Interviewer: Which surface of the target, a PAS domain-containing protein from Alphaproteobacteria, does this minibinder cover?

Designer: It covers a patch of helices, loops and strands that mixes hydrophobic side chains with aspartates. Every structure and binding outcome here is computed rather than measured.

Interviewer: The target sequence is: MSLPPERPWPERSWTEPTDDSIVAAADAILAAREEVPASDVQAISECVVRIAWVPGSASVSDEKLAFLLDYWRGLGEGQKDGVPLAAQVDGIDLVPALGNIMLLDVERDGFDARYRLYGTKVASKAGRDWTGWLVSEMGRVTRTPATLLYRAGYLAVYRRMMPLFTEHNSPPWTSAEAWRRLILPLADDQGRCTRLLVGNVDIGHRLLTAEQIEEQQRRLRPDD

The 85-residue binder starts as: GFADRELEEEDFDELEAFLEDSYEEKMAFFKALGDERLQERARDRKAFLKEAISLLRAAFRSSPDEAFRSLVSEALYEVYMIIAI

The two are predicted to dock like this:
Amino acid sequence: MSLPPERPWPERSWTEPTDDSIVAAADAILAAREEVPASDVQAISECVVRIAWVPGSASVSDEKLAFLLDYWRGLGEGQKDGVPLAAQVDGIDLVPALGNIMLLDVERDGFDARYRLYGTKVASKAGRDWTGWLVSEMGRVTRTPATLLYRAGYLAVYRRMMPLFTEHNSPPWTSAEAWRRLILPLADDQGRCTRLLVGNVDIGHRLLTAEQIEEQQRRLRPDD
Amino acid sequence: GFADRELEEEDFDELEAFLEDSYEEKMAFFKALGDERLQERARDRKAFLKEAISLLRAAFRSSPDEAFRSLVSEALYEVYMIIAI
């Protein structure tokens, strides 16, 4: 019996998330006040390291993610439930983290989202810029188990309207070894979550073999 | 995205139009909220970004070199990202 890899990645065939599986995963996240229990984290996927609601900037160690949380909180002062309006966010203010930002438009009442902006450092490490794509469509192209985490995390944030932190390991065919993500809700003038401001920071660096590069190219082709 | 293609003059015109539309929406939103400070900030920031696009257009016109124009394209894409937020 071999020991598990240092950064587990599931070897199974991909199964597309259903609305029921997304709700079940999101409900597990919503049941936690702060840290999601390890058993619930692992039930989403072996690649998931941690899921936690973020009560303060001291709990977010990455400088860019902490910057984004502080910015979000500052904008939220005086707003309903401390949640900024999407219109308050200004790209000039975000320059320090710009390459690590994703901006998503919420769709299907939180069950999906569309990448409006996909940071250049994220794209470089992930191997592709997904701007314009639904998270569900990206999942069908990449066929990665982390997709359930994204969909469930975005639904959980849509429903609770609080910052959520996630960390998951990368597939072996990508140059990032893991990803840390901070999901920040943004509201419209009616108080509905319509947009997500997401910081997404790569951890580590993997030099890819020719075989791994070929696998990445197969996984990232839009018409397969 | 701009980063995937060779630049043309039209790309700068399109980005200027996007800037105008995006910041008109921001200013109208802040006006409806009665927030004069944010209206003024949006106006000033629109002017700053318009100047940045103008400088990038001048850089584009100054050289046909592909490597140089690729750098201009990358910078223009960053301006697009700033506006799109």
């Amino acid at each position: 019996m071999s020991l598990p890899p240092e950064r587990p990645w599931p070897e199974r065939s991909w199964t597309e998330p259903t609305d029921d599986s997304i709700v079940a995963a999101a409900d597990a996240i919503l049941a936690a006040r702060e840290e999601v229990p390890a058993s619930d984290v692992q039930a989403i996927s072996e690649c998931v390291v941690r899921i936690a609601w973020v009560p303060g900037s001291a709990s977010v160690s990455d400088e860019k993610l902490a910057f984004l949380l502080d910015y979000w909180r500052g904008l939220g002062e005086g707003q309903k439930d401390g949640v900024p309006l999407a219109a308050q966010v200004d790209g000039i203010d975000l320059v320090p983290a710009l390459g690590n930002i994703m901006l998503l438009d919420v769709e299907r009442d939180g069950f999906d989202a569309r990448y409006r902006l996909y940071g250049t450092k994220v794209a470089s490490k992930a191997g592709r810029d997904w701007t314009g794509w639904l998270v569900s469509e990206m999942g069908r192209v990449t066929r990665t188990p982390a997709t359930l985490l994204y969909r469930a995390g975005y639904l959980a944030v849509y429903r609770r309207m609080m910052p959520l932190f996630t960390e998951h390991n990368s597939p072996p065919w990508t140059s990032a070894e893991a990803w840390r993500r901070l999901i920040l809700p943004l509201a419209d003038d009616q108080g509905r979550c319509t947009r997500l401001l997401v910081g997404n920071v790569d951890i580590g660096h993997r030099l890819l073999t020719a075989e791994q590069i070929e696998e990445q190219q197969r996984r990232l082709r839009p018409d397969d | 995205g701009f980063a995937d293609r060779e630049l043309e003059e039209e790309d700068f015109d399109e980005l200027e139009a996007f800037l105008e539309d995006s910041y008109e929406e921001k200013m109208a939103f802040f006006k409806a909220l009665g927030d004069e400070r944010l209206q003024e900030r949006a106006r000033d920031r629109k002017a700053f970004l318009k100047e940045a696009i103008s400088l990038l257009r001048a850089a584009f016109r100054s050289s046909p070199d592909e490597a140089f124009r690729s750098l201009v394209s990358e910078a223009l894409y960053e301006v697009y990202m700033i506006i799109a937020i």

The first design carries p.Ala32Arg and p.Glu78Phe. Binder Ala32, in helix 1, has no lasting contact, and Glu78, in helix 3, grazes target Leu98. Would these changes tighten or loosen the grip?

Designer: Tighten it, by prediction, so this becomes the incumbent, the best design so far and the base for further changes. Phe78 rests against target Val95 and Leu98, while Arg32 only brushes target Asp189. A ring probably suits that greasy patch better than a carboxylate, though neither change is isolated.

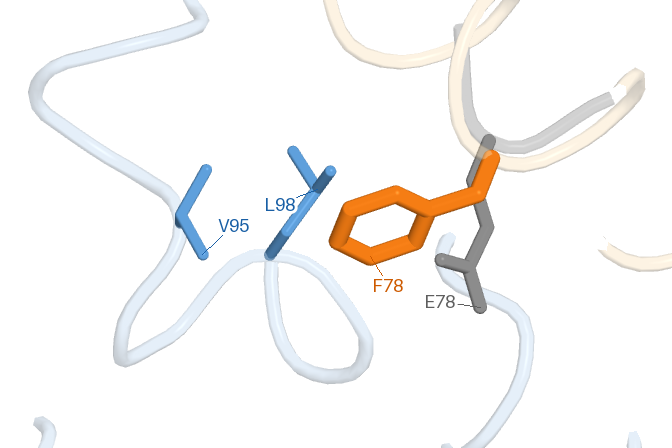
The p.Glu78Phe change, old side chain gray and new orange, with target Val95 and Leu98 in blue. Each close-up shows one of several predicted models, with close polar atoms joined by dashes; the discussion ignores those that don't recur across predictions.

Interviewer: Binder Arg45, in helix 2, lies against target Asp90 and Ile92 and forms salt bridges with Asp90 and Asp93. Does p.Arg45His retain, exceed or fall short of the incumbent's binding?

Designer: It falls far short in the prediction. Histidine keeps the packing and hydrogen-bonds to target Asp90, but the salt bridges vanish. It is probably too short and too weakly charged for these aspartates.

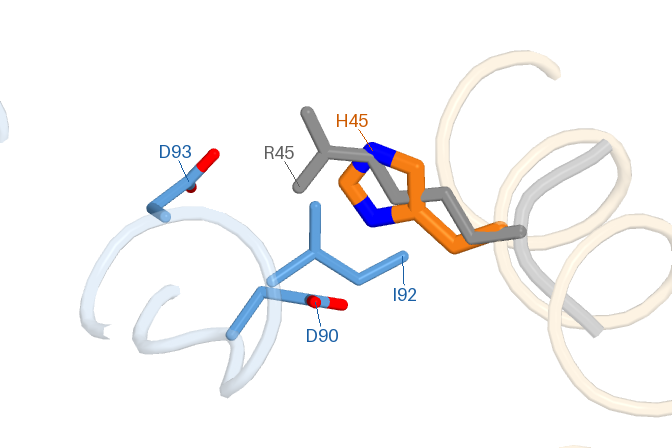
The p.Arg45His change beside target Asp90, Ile92 and Asp93.

Interviewer: Binder Tyr23 hydrogen-bonds to target Asp90, Leu33 touches target Leu85, and Ile82 sits against target Gly91, Ile92 and Val95. Do p.Tyr23Arg, p.Leu33His and p.Ile82Arg together reduce binding?

Designer: Yes, predicted binding drops sharply, and the binder cannot be placed reliably. Burying a charge at position 82 is a plausible cause, but any of the three changes could contribute.

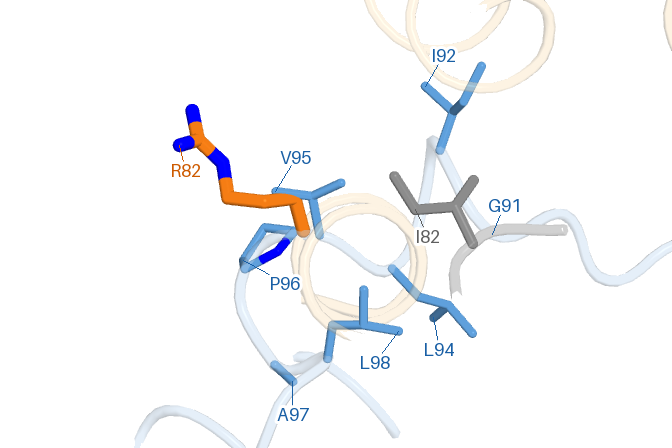
The p.Ile82Arg change laid onto the earlier design's pose, near target Gly91, Ile92, Val95 and Leu98.

Interviewer: Binder Phe48, in helix 2, leans on target Ile92. Does p.Phe48Leu give better affinity than the incumbent has?

Designer: No, poorer predicted affinity. Leucine hardly reaches target Ile92, which suggests that the larger ring fills this space better.

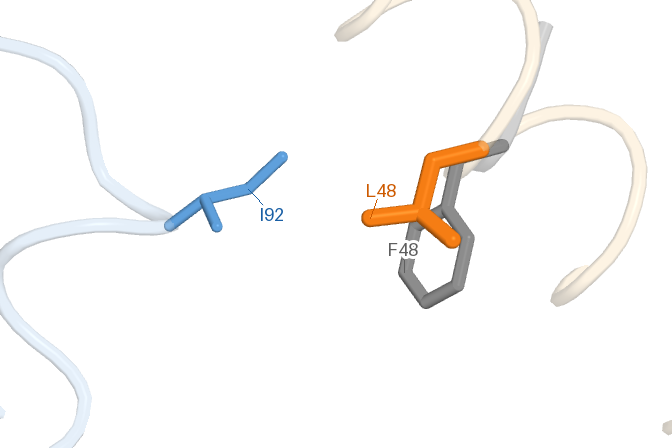
The p.Phe48Leu change beside target Ile92.

Interviewer: Binder Phe30, in helix 1, covers target Ala87, and Ile82 meets target Gly91, Ile92 and Val95. Would p.Phe30Tyr with p.Ile82Leu tighten or loosen the grip?

Designer: Loosen it greatly, as modelled, leaving no trustworthy arrangement to inspect. Both changes look conservative, but an added hydroxyl or a shifted branch point may spoil a close fit.

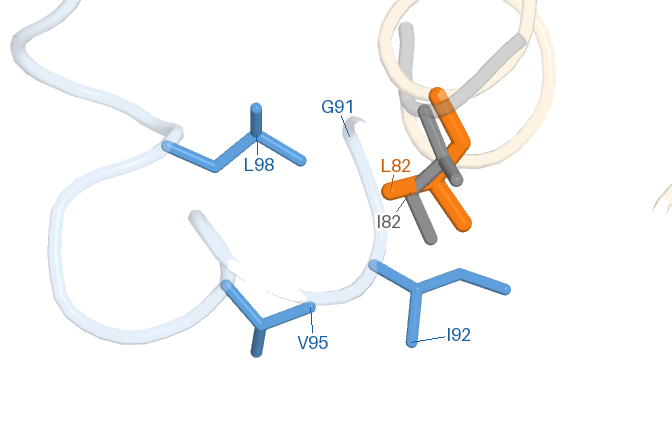
The p.Ile82Leu change with target Gly91, Ile92, Val95 and Leu98.

Interviewer: The binder's last residue, Ile85, nestles among target Val89, Asp90, Gly91, Leu94, Leu98 and Leu117. Does p.Ile85Val retain, exceed or fall short of the incumbent's binding?

Designer: It exceeds it in the prediction and becomes the incumbent. Valine lets go of target Leu98 and Leu117 but keeps the rest. Lost contacts do not explain a gain; perhaps the smaller side chain sits with less strain.

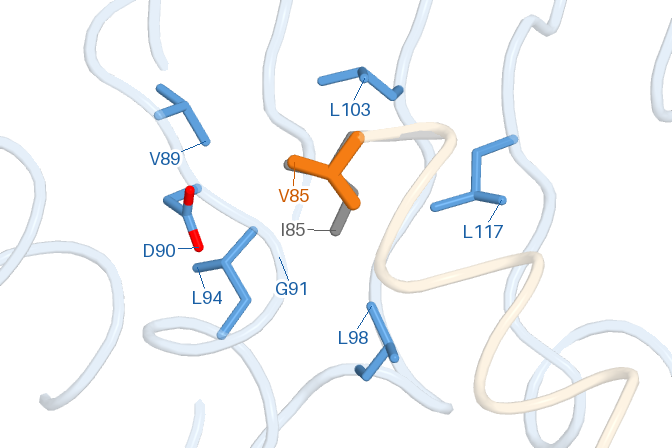
The p.Ile85Val change among target Val89, Gly91, Leu94, Leu98 and Leu117.

Interviewer: Binder Met81, in helix 3, touches target Leu98, Leu117 and Thr120, and Val85 occupies the site just described. Does p.Met81Gln with p.Val85Ile reduce binding?

Designer: Yes, it reduces computed binding. Gln81 keeps only target Leu117, which Ile85 also reaches. Undoing the valine gain may be explanation enough, so glutamine's own effect is unclear.

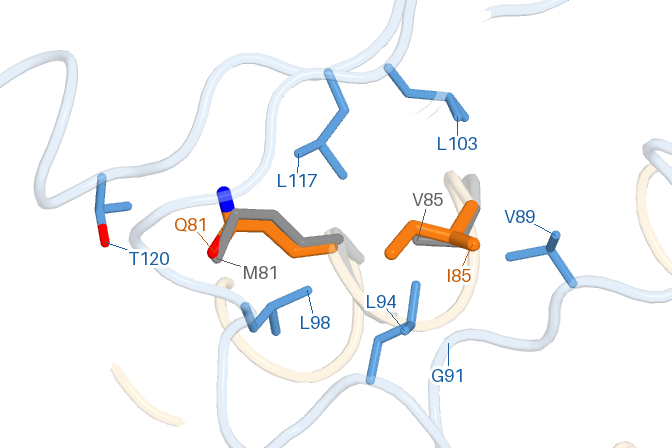
The p.Val85Ile and p.Met81Gln changes near target Leu94, Leu98, Leu117 and Thr120.

Interviewer: Binder Arg41, in helix 2, forms a salt bridge with target Asp93, Phe48 now only skims target Ile92, and Ala84 has a backbone hydrogen bond with target Arg116. Do p.Arg41Tyr, p.Phe48Thr and p.Ala84Ile give better affinity?

Designer: No, modelled affinity is poorer, and the binder shifts. Tyr41 hydrogen-bonds to target Asp90, Thr48 loses contact, and Ile84 meets target Leu103, Arg116 and Leu117, with a backbone bond to Arg195. These and other new contacts apparently fail to offset the lost salt bridge and helix 1's lost links to target Asp90 and Leu85.

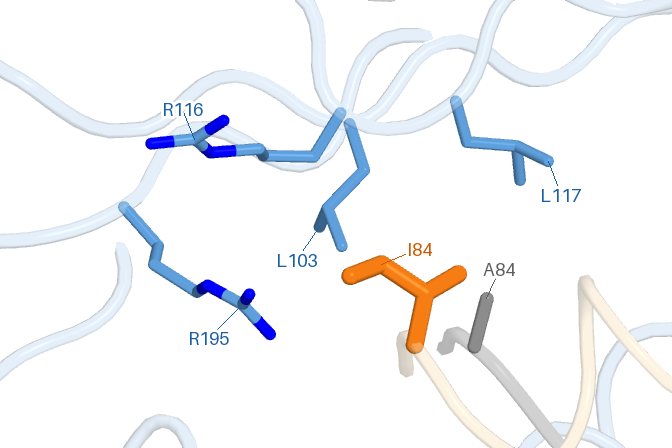
The p.Ala84Ile change with target Leu103, Arg116, Leu117 and Arg195.

Interviewer: Binder Leu33 touches target Leu85, and Arg45 bridges target Asp90 and Asp93. Would p.Leu33Asn with p.Arg45Lys tighten or loosen the grip?

Designer: Loosen it, the prediction says. Asn33 holds nothing steadily, Lys45 keeps target Asp90 but misses Asp93, and neighbouring contacts rearrange. Lysine lacks arginine's broad charged head, which may matter, as may the lost leucine packing.

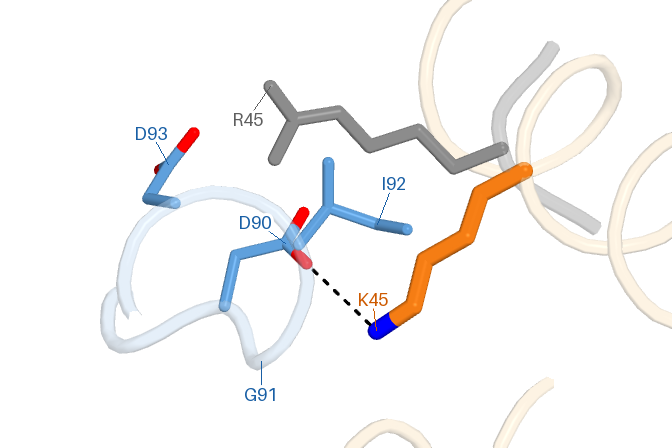
The p.Arg45Lys change beside target Asp90, Ile92 and Asp93.

Interviewer: Binder Phe48 skims target Ile92, and Met81 lies on target Leu98, Leu117 and Thr120. Does p.Phe48Met with p.Met81Pro retain, exceed or fall short of the incumbent's binding?

Designer: It is predicted to fall far short. Met48 settles against target Ile92, and Pro81 loses only target Thr120. Those contacts hardly explain the drop; proline, lacking a backbone amide hydrogen, may disrupt helix 3.

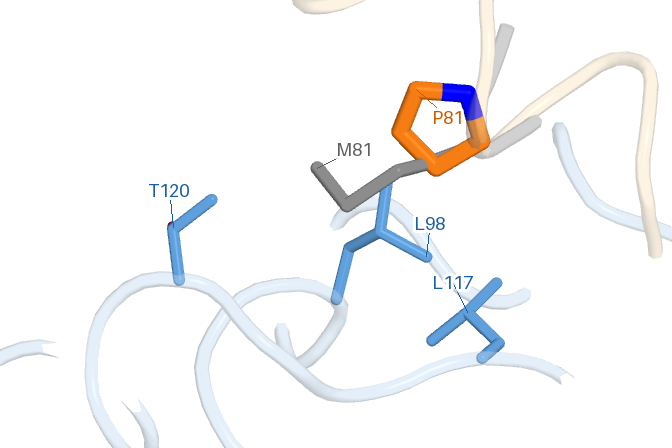
The p.Met81Pro change with target Leu98, Leu117 and Thr120.

Interviewer: Binder Ser73, in helix 3, has no stable contact with the target. Does p.Ser73Ala reduce binding?

Designer: Yes, predicted binding falls steeply, and no dependable placement emerges. The contacts offer no explanation.

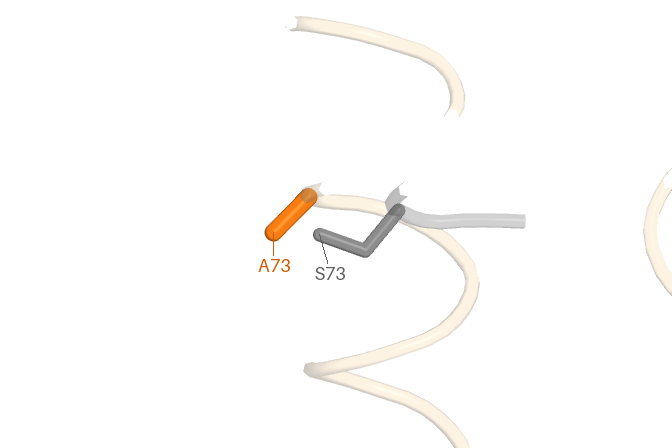
The p.Ser73Ala change, with no target residue close enough to draw.

Interviewer: Binder Arg41 pairs with target Asp93, and Val85 touches target Val89, Asp90, Gly91 and Leu94. Does p.Arg41Lys with p.Val85Ile give better affinity?

Designer: No, far poorer computed affinity, with the binder's position uncertain. Earlier incumbents dock with Ile85, so lysine may be a poor substitute for Arg41, at least in this combination.

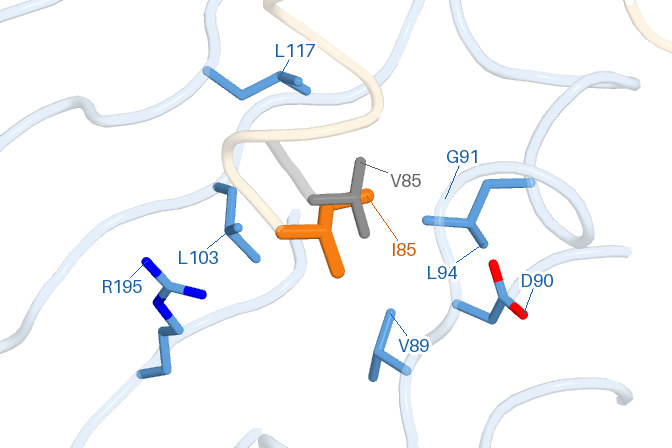
The p.Val85Ile change near target Val89, Gly91, Leu94 and Leu117.

Interviewer: Binder Ile82 presses on target Gly91, Ile92 and Val95. Would p.Ile82Val alone tighten or loosen the grip?

Designer: Loosen it severely, as modelled. Valine no longer reaches target Val95, and binder Phe29 slips off target Leu85. Isoleucine's extra carbon seems important for seating helix 3.

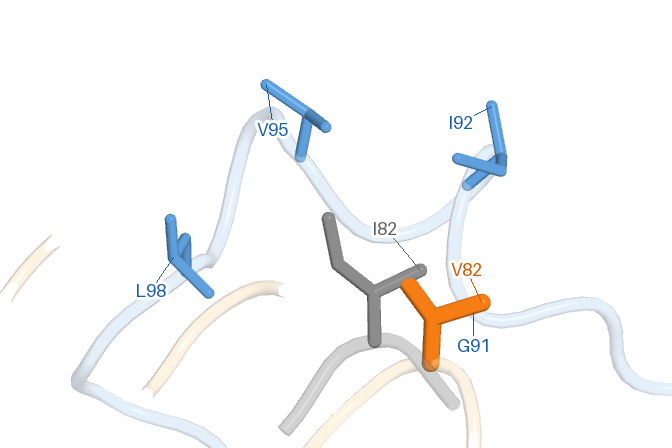
The p.Ile82Val change with target Gly91, Ile92, Val95 and Leu98.

Interviewer: Binder Leu49, in helix 2, contacts target Ile92, while Met81 covers target Leu98, Leu117 and Thr120. Does p.Leu49Ala with p.Met81Tyr retain, exceed or fall short of the incumbent's binding?

Designer: It falls far short by prediction, with no reliable bound arrangement. Alanine may leave a cavity, the rigid tyrosine may crowd the target, or both.

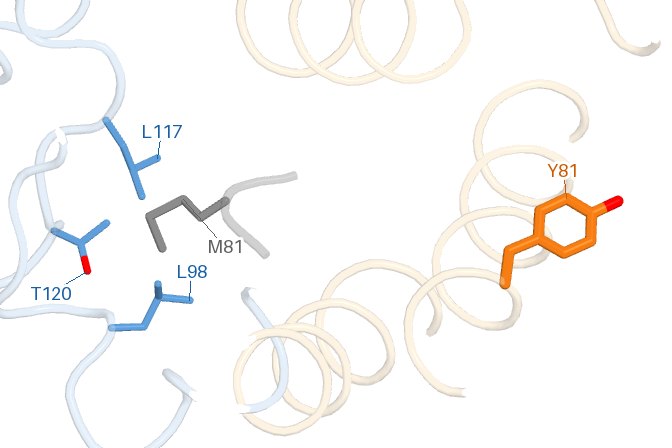
The p.Met81Tyr change laid onto the earlier design's pose, with target Leu98, Leu117 and Thr120.

Interviewer: Binder Tyr77 rests on target Thr120 and hydrogen-bonds to target Asp129, while Phe78 covers target Val95 and Leu98. Does p.Tyr77Asp with p.Phe78Trp reduce binding?

Designer: Yes, a large reduction is expected. Asp77 loses contact, Trp78 keeps only target Leu98, and contacts around target Asp90 rearrange. Target Asp129 may repel the new aspartate, and tryptophan may be too bulky.

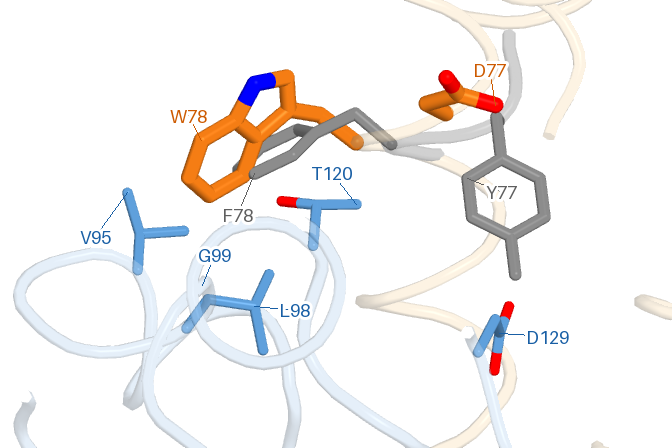
The p.Phe78Trp and p.Tyr77Asp changes near target Val95, Leu98, Thr120 and Asp129.

Interviewer: Binder Phe29, in helix 1, lies against target Leu85 and Ala87. Does p.Phe29Tyr give better affinity?

Designer: No, about equal predicted affinity, so the incumbent stays. Tyrosine keeps target Ala87 and trades target Leu85 for a hydrogen bond to the backbone of target Asp189, while binder Lys26 loses its salt bridge to target Asp90. Gains and losses probably cancel.

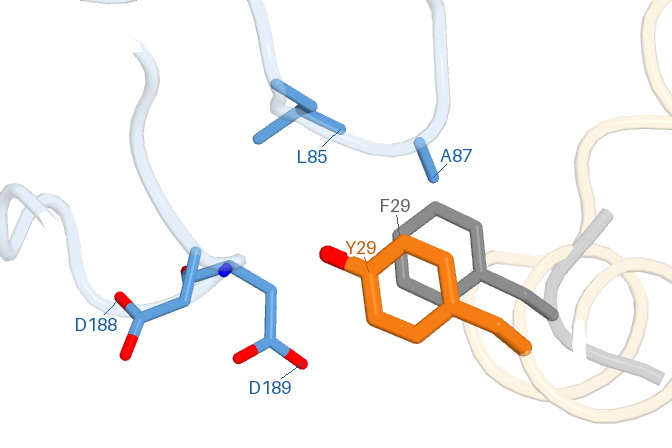
The p.Phe29Tyr change beside target Leu85, Ala87 and Asp189.

Interviewer: Binder Glu6, in a loop, has no regular partner on the target, Phe29 touches target Leu85 and Ala87, and Met81 touches target Leu98, Leu117 and Thr120. Would p.Glu6Gly, p.Phe29Val and p.Met81Gln tighten or loosen the grip?

Designer: Tighten it, by prediction, and all three carry forward. Gly6 makes no steady contact, Val29 keeps target Ala87, and Gln81 hydrogen-bonds to the backbone of target Tyr118. Binder Lys26 gains target Ala87 and a bond to the backbone of target Val89, and Arg32 forms a salt bridge with target Asp189. A smaller residue 29 may let helix 1 settle. Glutamine lacks its new bond in the earlier design with Ile85, so its value may depend on context, and no single change earns the credit.

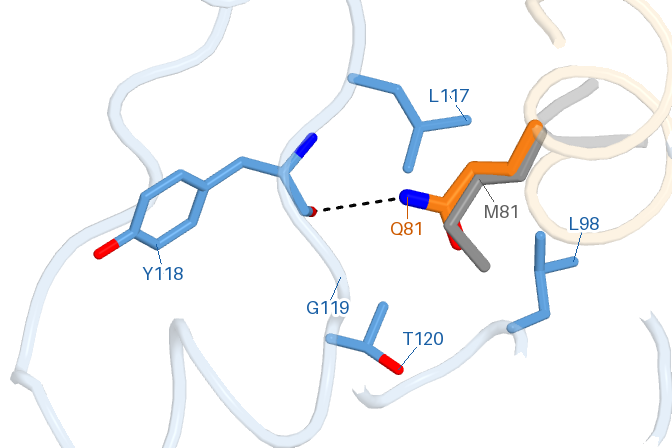
The p.Met81Gln change with target Leu98, Leu117, Tyr118 and Thr120.

Interviewer: Binder Glu36 and Ala59, in helix 2, make no lasting target contact. Does p.Glu36Lys with p.Ala59Leu retain, exceed or fall short of the incumbent's binding?

Designer: It roughly retains it, as computed, and the incumbent stays. Neither new side chain engages the target, which probably explains the indifference.

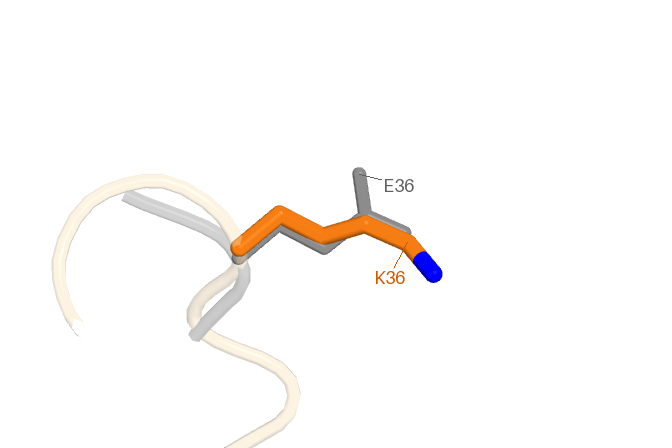
The p.Glu36Lys change, with no target residue near enough to show.

Interviewer: Which design is best overall?

Designer: The one with p.Glu6Gly, p.Phe29Val, p.Ala32Arg, p.Glu78Phe, p.Met81Gln and p.Ile85Val. It is predicted to bind far better than the starting design, with a confidently modelled interface.

Its sequence is: GFADRGLEEEDFDELEAFLEDSYEEKMAVFKRLGDERLQERARDRKAFLKEAISLLRAAFRSSPDEAFRSLVSEALYFVYQIIAV

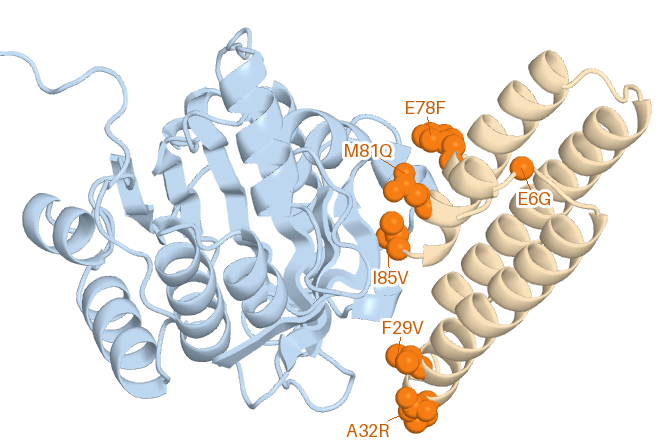
The whole final complex, target pale blue and binder pale orange, with side chains that differ from the start as orange spheres.

Interviewer: What does this target want from a binder?

Designer: The predictions favor a closely fitted hydrophobic centre: binder Ile82 on target Gly91, Ile92 and Val95, Phe78 on target Val95 and Leu98, Phe48 and Leu49 on target Ile92, and a compact Val85 by target Leu94. Along helix 1, Val29 and Phe30 cover target Ala87, and Leu33 covers target Leu85.

Around that centre, they favor partners for the target's aspartates: binder Arg45 for Asp90 and Asp93, Arg41 for Asp93, Tyr23 and Lys26 for Asp90, Tyr77 for Asp129, and Arg32 for Asp189. Binder Gln81 and Ala84 add hydrogen bonds to a target strand.

They disfavor histidine at binder position 45, leucine at 48, valine at 82 and, for unclear reasons, alanine at 73. Less certainly, because the changes come in combination, they also disfavor lysine at 41 or 45, aspartate at 77, proline or tyrosine at 81, and a charge at 82. On this surface, exact side-chain shape appears to matter even when charge or hydrophobicity is preserved.